The target is the DNA packaging protein Nu1 of an Enterobacteriaceae phage.

Target sequence: MAKNKDDGTRYTYTEIAERFGVEISTASRIWSGKGLDINWPKKLVDQWLLANVIEPMRNGDVKGMIHKATLRKLEAEADLKELELRQQSGELIPVAVVQQTLAQYFYQLRQVIRSIPASSYVELFESQDALELKIKLQDKIDRQLEEIGSYEYEGTYEEQLPEDDEGTNESGEINPTAEETTTSGMGRE

Starting minibinder: MSLLDYMLSLSSPFLSPETRREVRAEYERRVARAEREARASGRRVTAMEKLRIFLRSVHRVLSR

In silico complex, binder last:
């Protein structure tokens, strides 16, 4: 046991073989015979493998396909571990996530509300009486609120759409179908 | 400070005091329902679920 470099700064042949999906003898015999030195720091071993194994395999027909599959496997394993960590942390939520989510929601709300006058003033001015103006304004506000509900602030909006009180989609005939849609081509209802 | 109080404080530049009271009431109703359902299943309502309930409550109140 003369090697006191077993602190994880060096590869073992087993570790390399498992990481790259090859037999240990490939790493210990073939790659070492081509100039790999397992005693190098991991970064140098990685650089050597990239230049002498990975890059040449990239241009090979079948070997290029094996290399890509190995990378996809490693990426999938990392994704699975990340999902496991997110499950474990389901009890806690980072303050930054709360701040960012709420800030994005209210910023969008502000933009929408501020846009209503510019987008609606001509139509509202054409109202015949105060009741018609109120109905039109309420409809504009409701439509803009639905747009925010579909805007991706967390991506869960659609399932949350009004399952409690009779939500807006139940009373979808709020359209003022009495206005002048030409021969009512769009005047549906 | 509770999560609800924190979310309401972040909302205060955008919601009137009256609207925030309505959001609190709606949130408390929805969380109480979710907690009953979770207890029946032997689990807890997560913080992410509470954030989602808060946004749904804001949307519900604003859509009235």
């Amino acid at each position: 046991m003369a090697k006191n470099k077993d602190d994880g700064t060096r590869y073992t042949y087993t570790e390399i073989a498992e990481r790259f999906g090859v037999e240990i003898s490939t790493a210990s015999r073939i790659w070492s015979g081509k100039g790999l030195d397992i005693n190098w720091p991991k970064k140098l071993v990685d650089q050597w493998l990239l230049a002498n194994v990975i890059e040449p395999m990239r241009n090979g027909d079948v070997k290029g396909m094996i290399h890509k599959a190995t990378l996809r496997k490693l990426e999938a394993e990392a994704d699975l571990k990340e999902l496991e960590l997110r499950q474990q942390s389901g009890e806690l939520i980072p303050v930054a996530v709360v701040q960012q989510t709420l800030a994005q929601y209210f910023y969008q709300l502000r933009q929408v509300i501020r846009s209503i006058p510019a987008s609606s003033y001509v139509e509202l001015f054409e109202s015949q009486d105060a009741l018609e103006l109120k109905i039109k304004l309420q409809d504009k506000i409701d439509r803009q609120l639905e747009e925010i509900g579909s805007y991706e602030y967390e991506g869960t909006y659609e399932e949350q759409l009004p399952e409690d009180d009779e939500g807006t989609n139940e009373s979808g005939e709020i359209n003022p179908t009495a206005e002048e849609t030409t021969t009512s081509g769009m005047g549906r209802e | 400070m509770s999560l609800l109080d924190y979310m309401l404080s972040l909302s205060s530049p955008f919601l009137s005091p009256e609207t925030r009271r309505e959001v609190r009431a709606e949130y408390e109703r929805r969380v109480a329902r979710a907690e009953r359902e979770a207890r029946a299943s032997g689990r807890r309502v997560t913080a992410m679920e509470k954030l989602r309930i808060f946004l749904r409550s804001v949307h519900r109140v604003l859509s009235r």

Every structure and outcome here comes from prediction, and none has been measured.

What does F14I, in the binder's first helix, do? The predicted effect is neutral, and the starting design remains the parent, the design on which the next variant is built. Isoleucine rests against target F106 as phenylalanine does, although the pose shifts. This contact apparently does not require an aromatic ring.

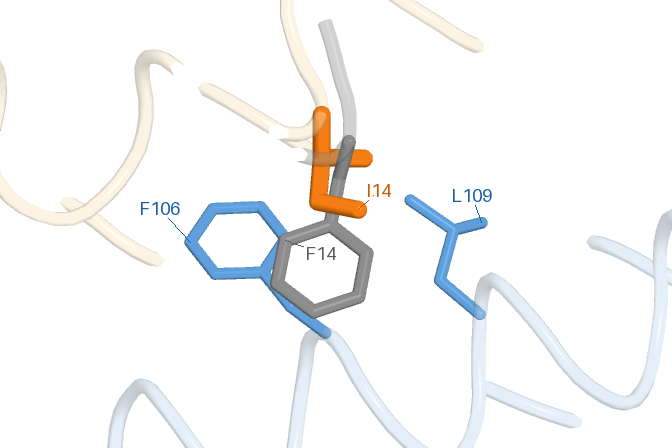
F14I near target F106 and L109, with the old side chain gray, the new one orange and target residues blue. Dashes in these pictures mark polar contacts in a single prediction; the text follows the consensus of the predictions, so the two can differ.

How does H59S, in the third helix, fare? It is favored by the calculation and becomes the parent. Histidine lies against target G149. In a shifted pose, serine hydrogen-bonds to target Y105 through both side chain and backbone, bonds to the backbone of L145 and G149, and touches L145. A small hydroxyl probably fits these polar groups better than a ring does. Elsewhere, binder R52 gains a salt bridge to target E152, while binder L55 leaves target L102.

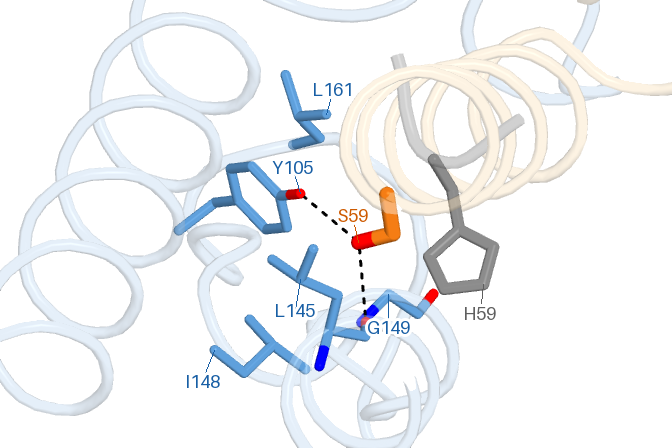
H59S with target Y105, L145, I148 and G149.

And L55I, one helical turn earlier? Predicted affinity is higher, so the edit is kept. Leucine touches target Y105 and Y153; isoleucine holds both and adds L102 and G149. Branching closer to the backbone seems to suit this largely hydrophobic patch. Binder Y6 also settles against target Q99, though binder S59 loses its bond to target G149.

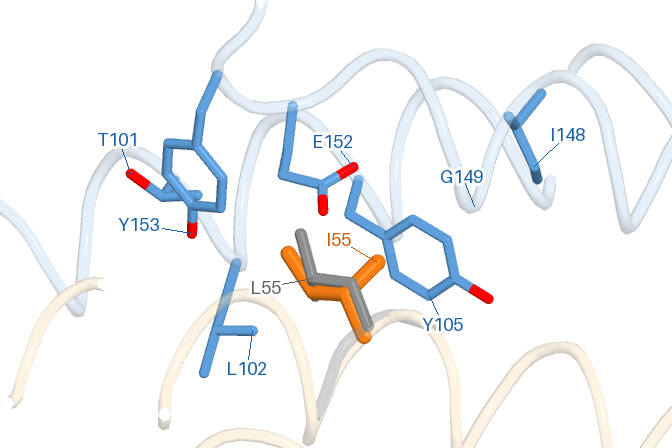
L55I among target L102, Y105, G149 and Y153.

What happens with V58I in the same helix? The calculation shows no real preference, and the parent stays. Valine contacts target Y105, and the longer isoleucine also reaches F106. The pose shifts, bringing binder A47 against target L92 and loosening binder Y6 from target Q99, so gains and losses may cancel.

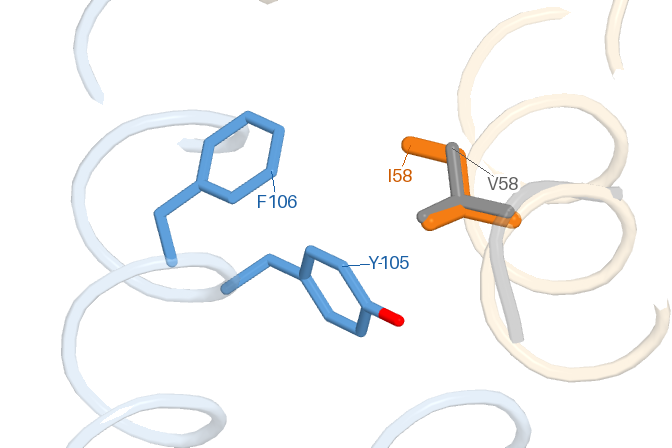
V58I beside target Y105 and F106.

Does S63I, near the binder's C-terminus, change the picture? The score is about level, and the edit is set aside. Serine touches target D142, while isoleucine extends to L145 and E146 as well. Binder S59 loses its packing against target L145, so the new side chain may partly replace an existing contact.

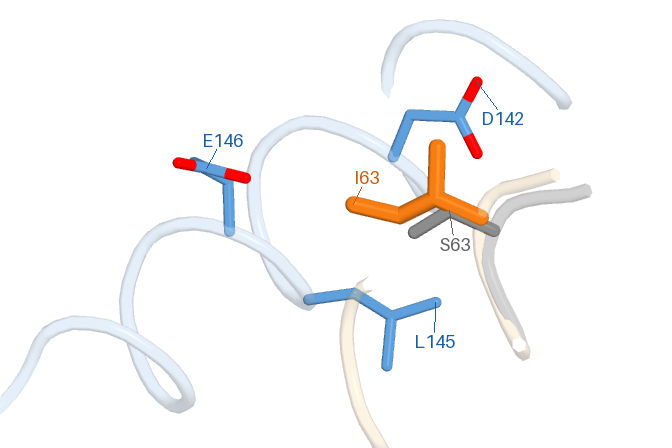
S63I with target D142, L145 and E146.

What comes of R52E, a charge reversal in the third helix? It is predicted to destabilize the complex and is dropped. Arginine lies against target E152, whereas glutamate meets Y157 in a shifted pose, with binder M48 reaching target T156. Repulsion between glutamates is a plausible contributor, as is the loss of arginine's positive charge.

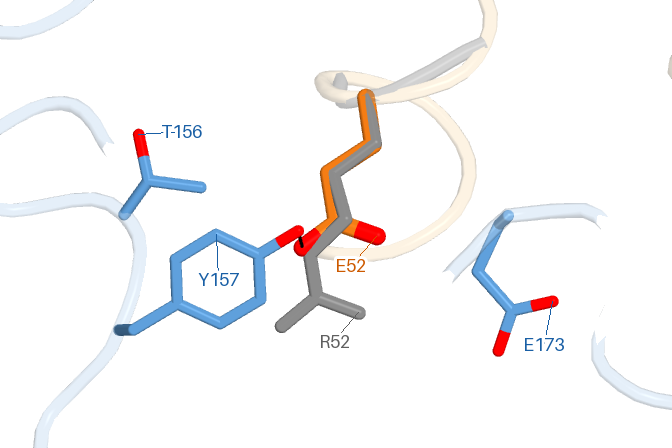
R52E near target T156 and Y157, with the old binder overlaid on the new pose.

What about the uncharged R52L? This variant is inferior by the score, so arginine stays. Leucine gives up target E152 and only grazes T156. As the pose moves, binder Y6 and S59 lose their packing against target Q99 and L145, respectively. Leucine carries no charge to repel, which suggests that arginine itself contributes something.

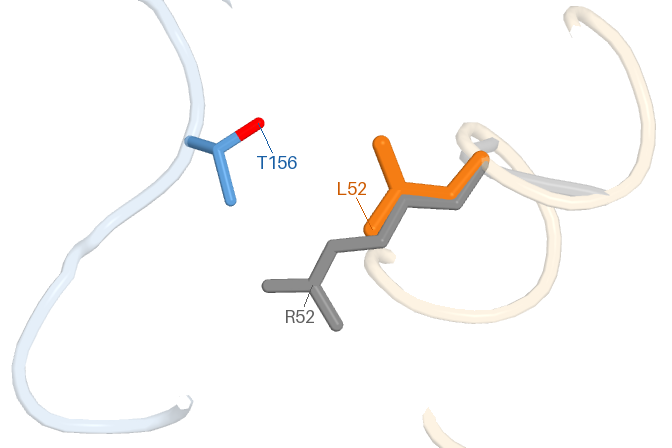
R52L near target T156, with the old binder overlaid on the new pose.

Back in the first helix, what is the effect of Y6E? Predicted affinity is essentially unchanged, and the parent is retained. Tyrosine covers target V95, V98 and Q99 and hydrogen-bonds to Q99, while glutamate merely brushes V95. Binder A47 picks up target L92, but the contacts do not readily explain why losing so much costs so little.

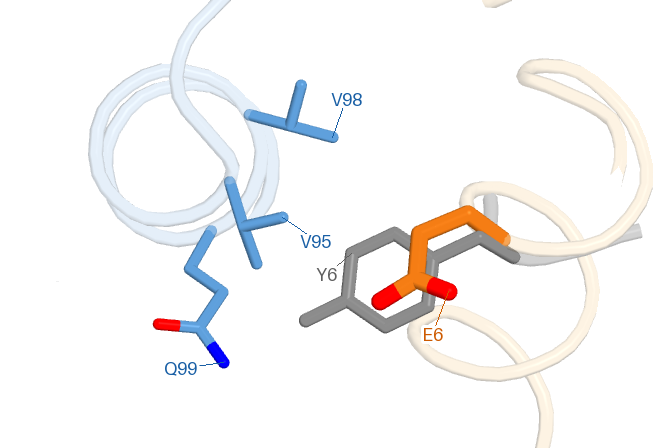
Y6E with target V95, V98 and Q99.

How does R44H, in the loop before the third helix, compare? It makes no appreciable difference to the prediction and is not adopted. Arginine's salt bridge to target E91, present in the starting design, has already faded to a glancing contact in the parent. Histidine has no steady partner, so there is probably little to lose.

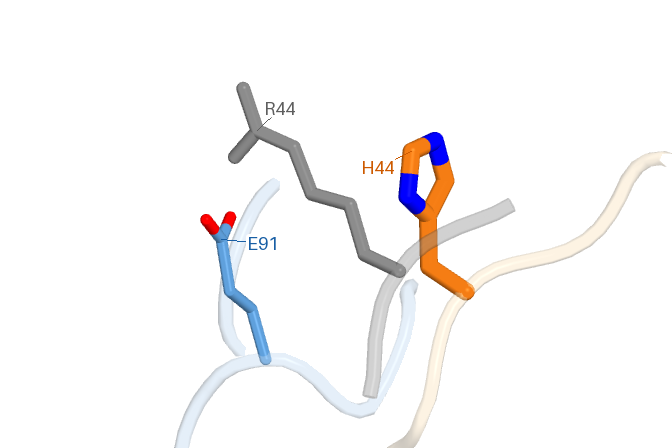
R44H near target E91.

What does S63W bring to the end of the third helix? The predicted effect is strongly negative, and the edit is discarded. Tryptophan keeps serine's contact with target D142 and adds L145, but the pose shifts. Far away, binder Y6 loses both its hydrogen bond and its packing with target Q99, and binder T46 leaves target G90. Since isoleucine is tolerated here, the broad, rigid ring may be too bulky to let the rest of the binder seat properly.

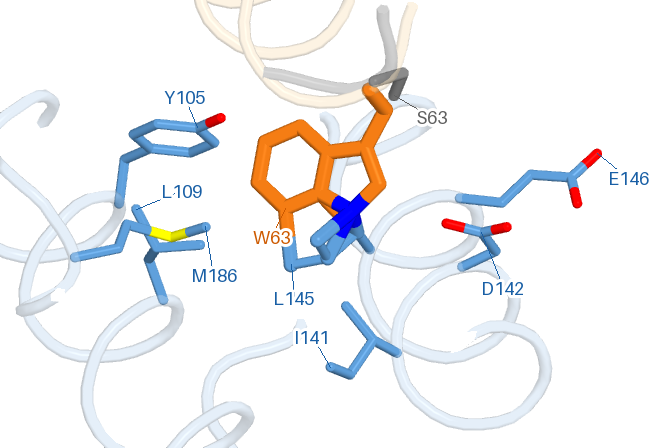
S63W near target D142, L145 and E146, with the old binder overlaid on the new pose.

Where does R52W lead? The calculation heavily disfavors it, leaving the parent in place. Tryptophan trades target E152 for E75 and A78 in an altered pose. Binder M48, R56 and V58 find new contacts, but binder I55 loses target G149 and Y153, and binder A47 loses its backbone hydrogen bond to target G90. Every replacement tried at position 52 gives up E152, consistent with a need for a long, positively charged side chain.

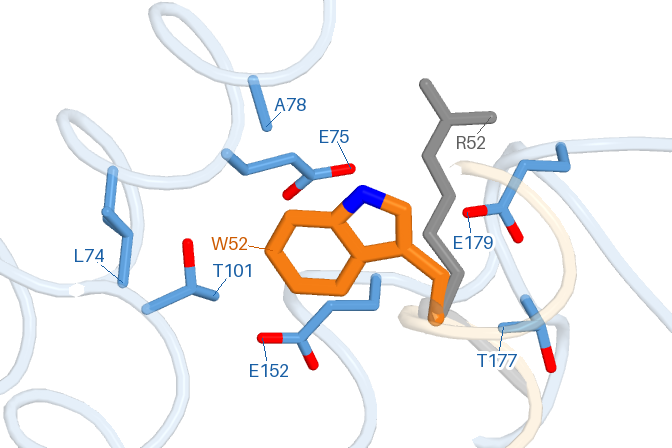
R52W with target E75, A78 and E152, the old binder overlaid on the new pose.

How does S41A+I55L+S59P+S63A fare, with one edit in the second helix and the rest in the third? Predicted affinity is lower, and none is kept. Position 41 has no steady target contact either way. Leucine 55 keeps target Y105, adding a backbone hydrogen bond to it, but loses L102, G149 and Y153. Proline 59 sits against target L145, I148 and G149 without serine's hydrogen bonds, and alanine 63 swaps D142 for L145.

The pose also moves: binder L51 exchanges target V98 for I93, and binder L62 leaves target L109. Undoing two favored edits is a likely cause, and proline can distort a helix, but the blame cannot be assigned to any single edit.

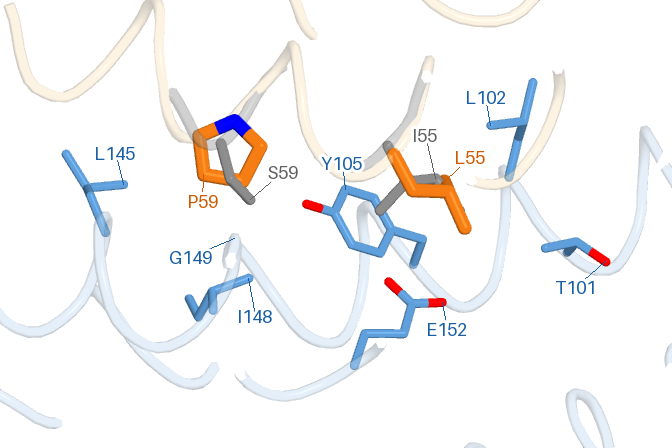
I55L and S59P near target L102, Y105, L145 and G149, with the old binder overlaid on the new pose.

What follows from L51Y, early in the third helix? It is far inferior by the score and is not carried forward. Leucine nestles among target V98, T101 and L102. With tyrosine, the prediction cannot place the binder reliably, so its new contacts are unknown. A larger ring with a polar tip may simply not fit this mostly nonpolar site.

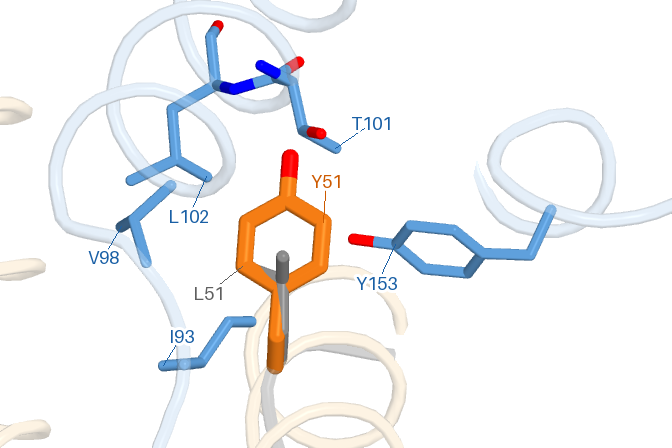
L51Y near target V98, T101 and L102, with the variant overlaid on the earlier design's pose.

What results from S9E+F14Q+V58I+S63I, spread over the first and third helices? The combination is predicted to stabilize the complex and becomes the parent. Position 9 makes no steady target contact before or after, and glutamine 14 keeps phenylalanine's contact with target F106. Isoleucine 58 adds F106 to Y105, and isoleucine 63 adds L145 and E146 to D142.

Elsewhere, binder M48 reaches target E154, while binder R52 and S59 hydrogen-bond to the backbone of target Y153 and G149, respectively. Binder Y6 loses packing with target Q99, and binder I55 with target G149. V58I and S63I are each neutral alone and the other edits are untested singly, so the credit belongs to the group.

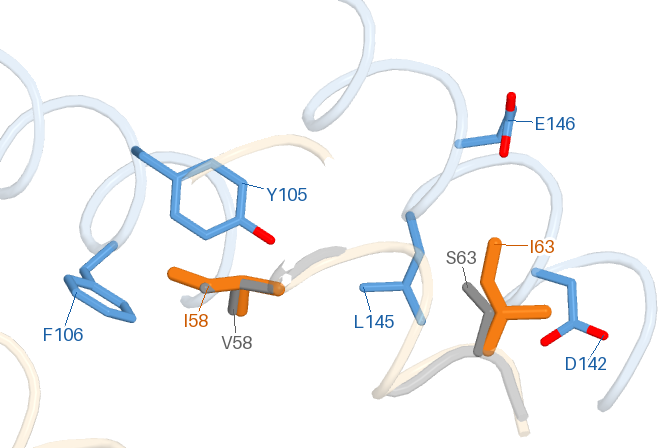
V58I and S63I with target Y105, F106, D142, L145 and E146, the old binder overlaid on the new pose.

And what of Y6T+L15F+R56M+R60D, in the first helix, the following loop and the third helix? The predicted effect is negative, so the parent stands. Threonine 6 keeps target V95 but loses V98 and the hydrogen bond to Q99. Phenylalanine 15 touches target F106 as leucine does. Methionine 56, like arginine, only skims target G149 and S150, and aspartate 60 loses a faint contact with target E146.

Binder I55 regains target G149, but binder M7 leaves target L102 and binder M48 leaves target I93 and Y153. Lost packing may matter, as may the removal of positive charge beside an acidic surface, but these edits cannot be separated.

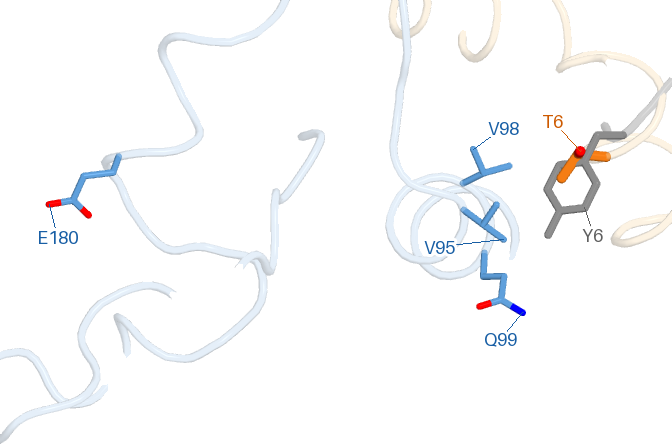
Y6T near target V95, V98 and Q99.

The best design overall carries S9E+F14Q+L55I+V58I+H59S+S63I. It is far superior to the start by the score, and its interface is predicted with confidence.

Final sequence: MSLLDYMLELSSPQLSPETRREVRAEYERRVARAEREARASGRRVTAMEKLRIFIRSISRVLIR

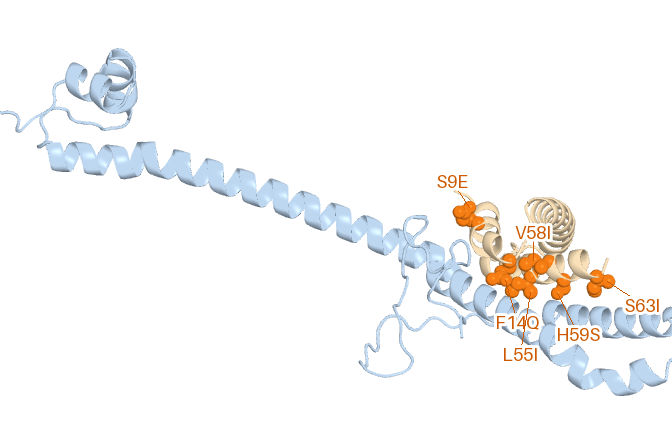
The final complex, with the target pale blue, the binder pale orange and side chains that differ from the start as orange spheres.

The predictions favor a third helix that lays medium-sized aliphatic side chains along the target's hydrophobic surface: leucine 51 against V98, T101 and L102, and isoleucine 55 against L102, Y105 and Y153. They also favor a small hydrogen-bonding serine at 59, between target Y105 and the backbone of L145 and G149, and arginine at 52 opposite target E152. Isoleucines at 58 and 63 extend the packing, though they are favored only as part of a combination.

Binder M7, L10, A47, M48, F54 and L62 supply further modelled packing but are never varied. Positions 6, 14 and 44 appear more tolerant. The predictions argue against large aromatic side chains at 51, 52 and 63, against acidic or hydrophobic replacements for R52 and, less certainly, against proline at 59. They reward a fit that preserves the rest of the interface more than added contacts at any one position.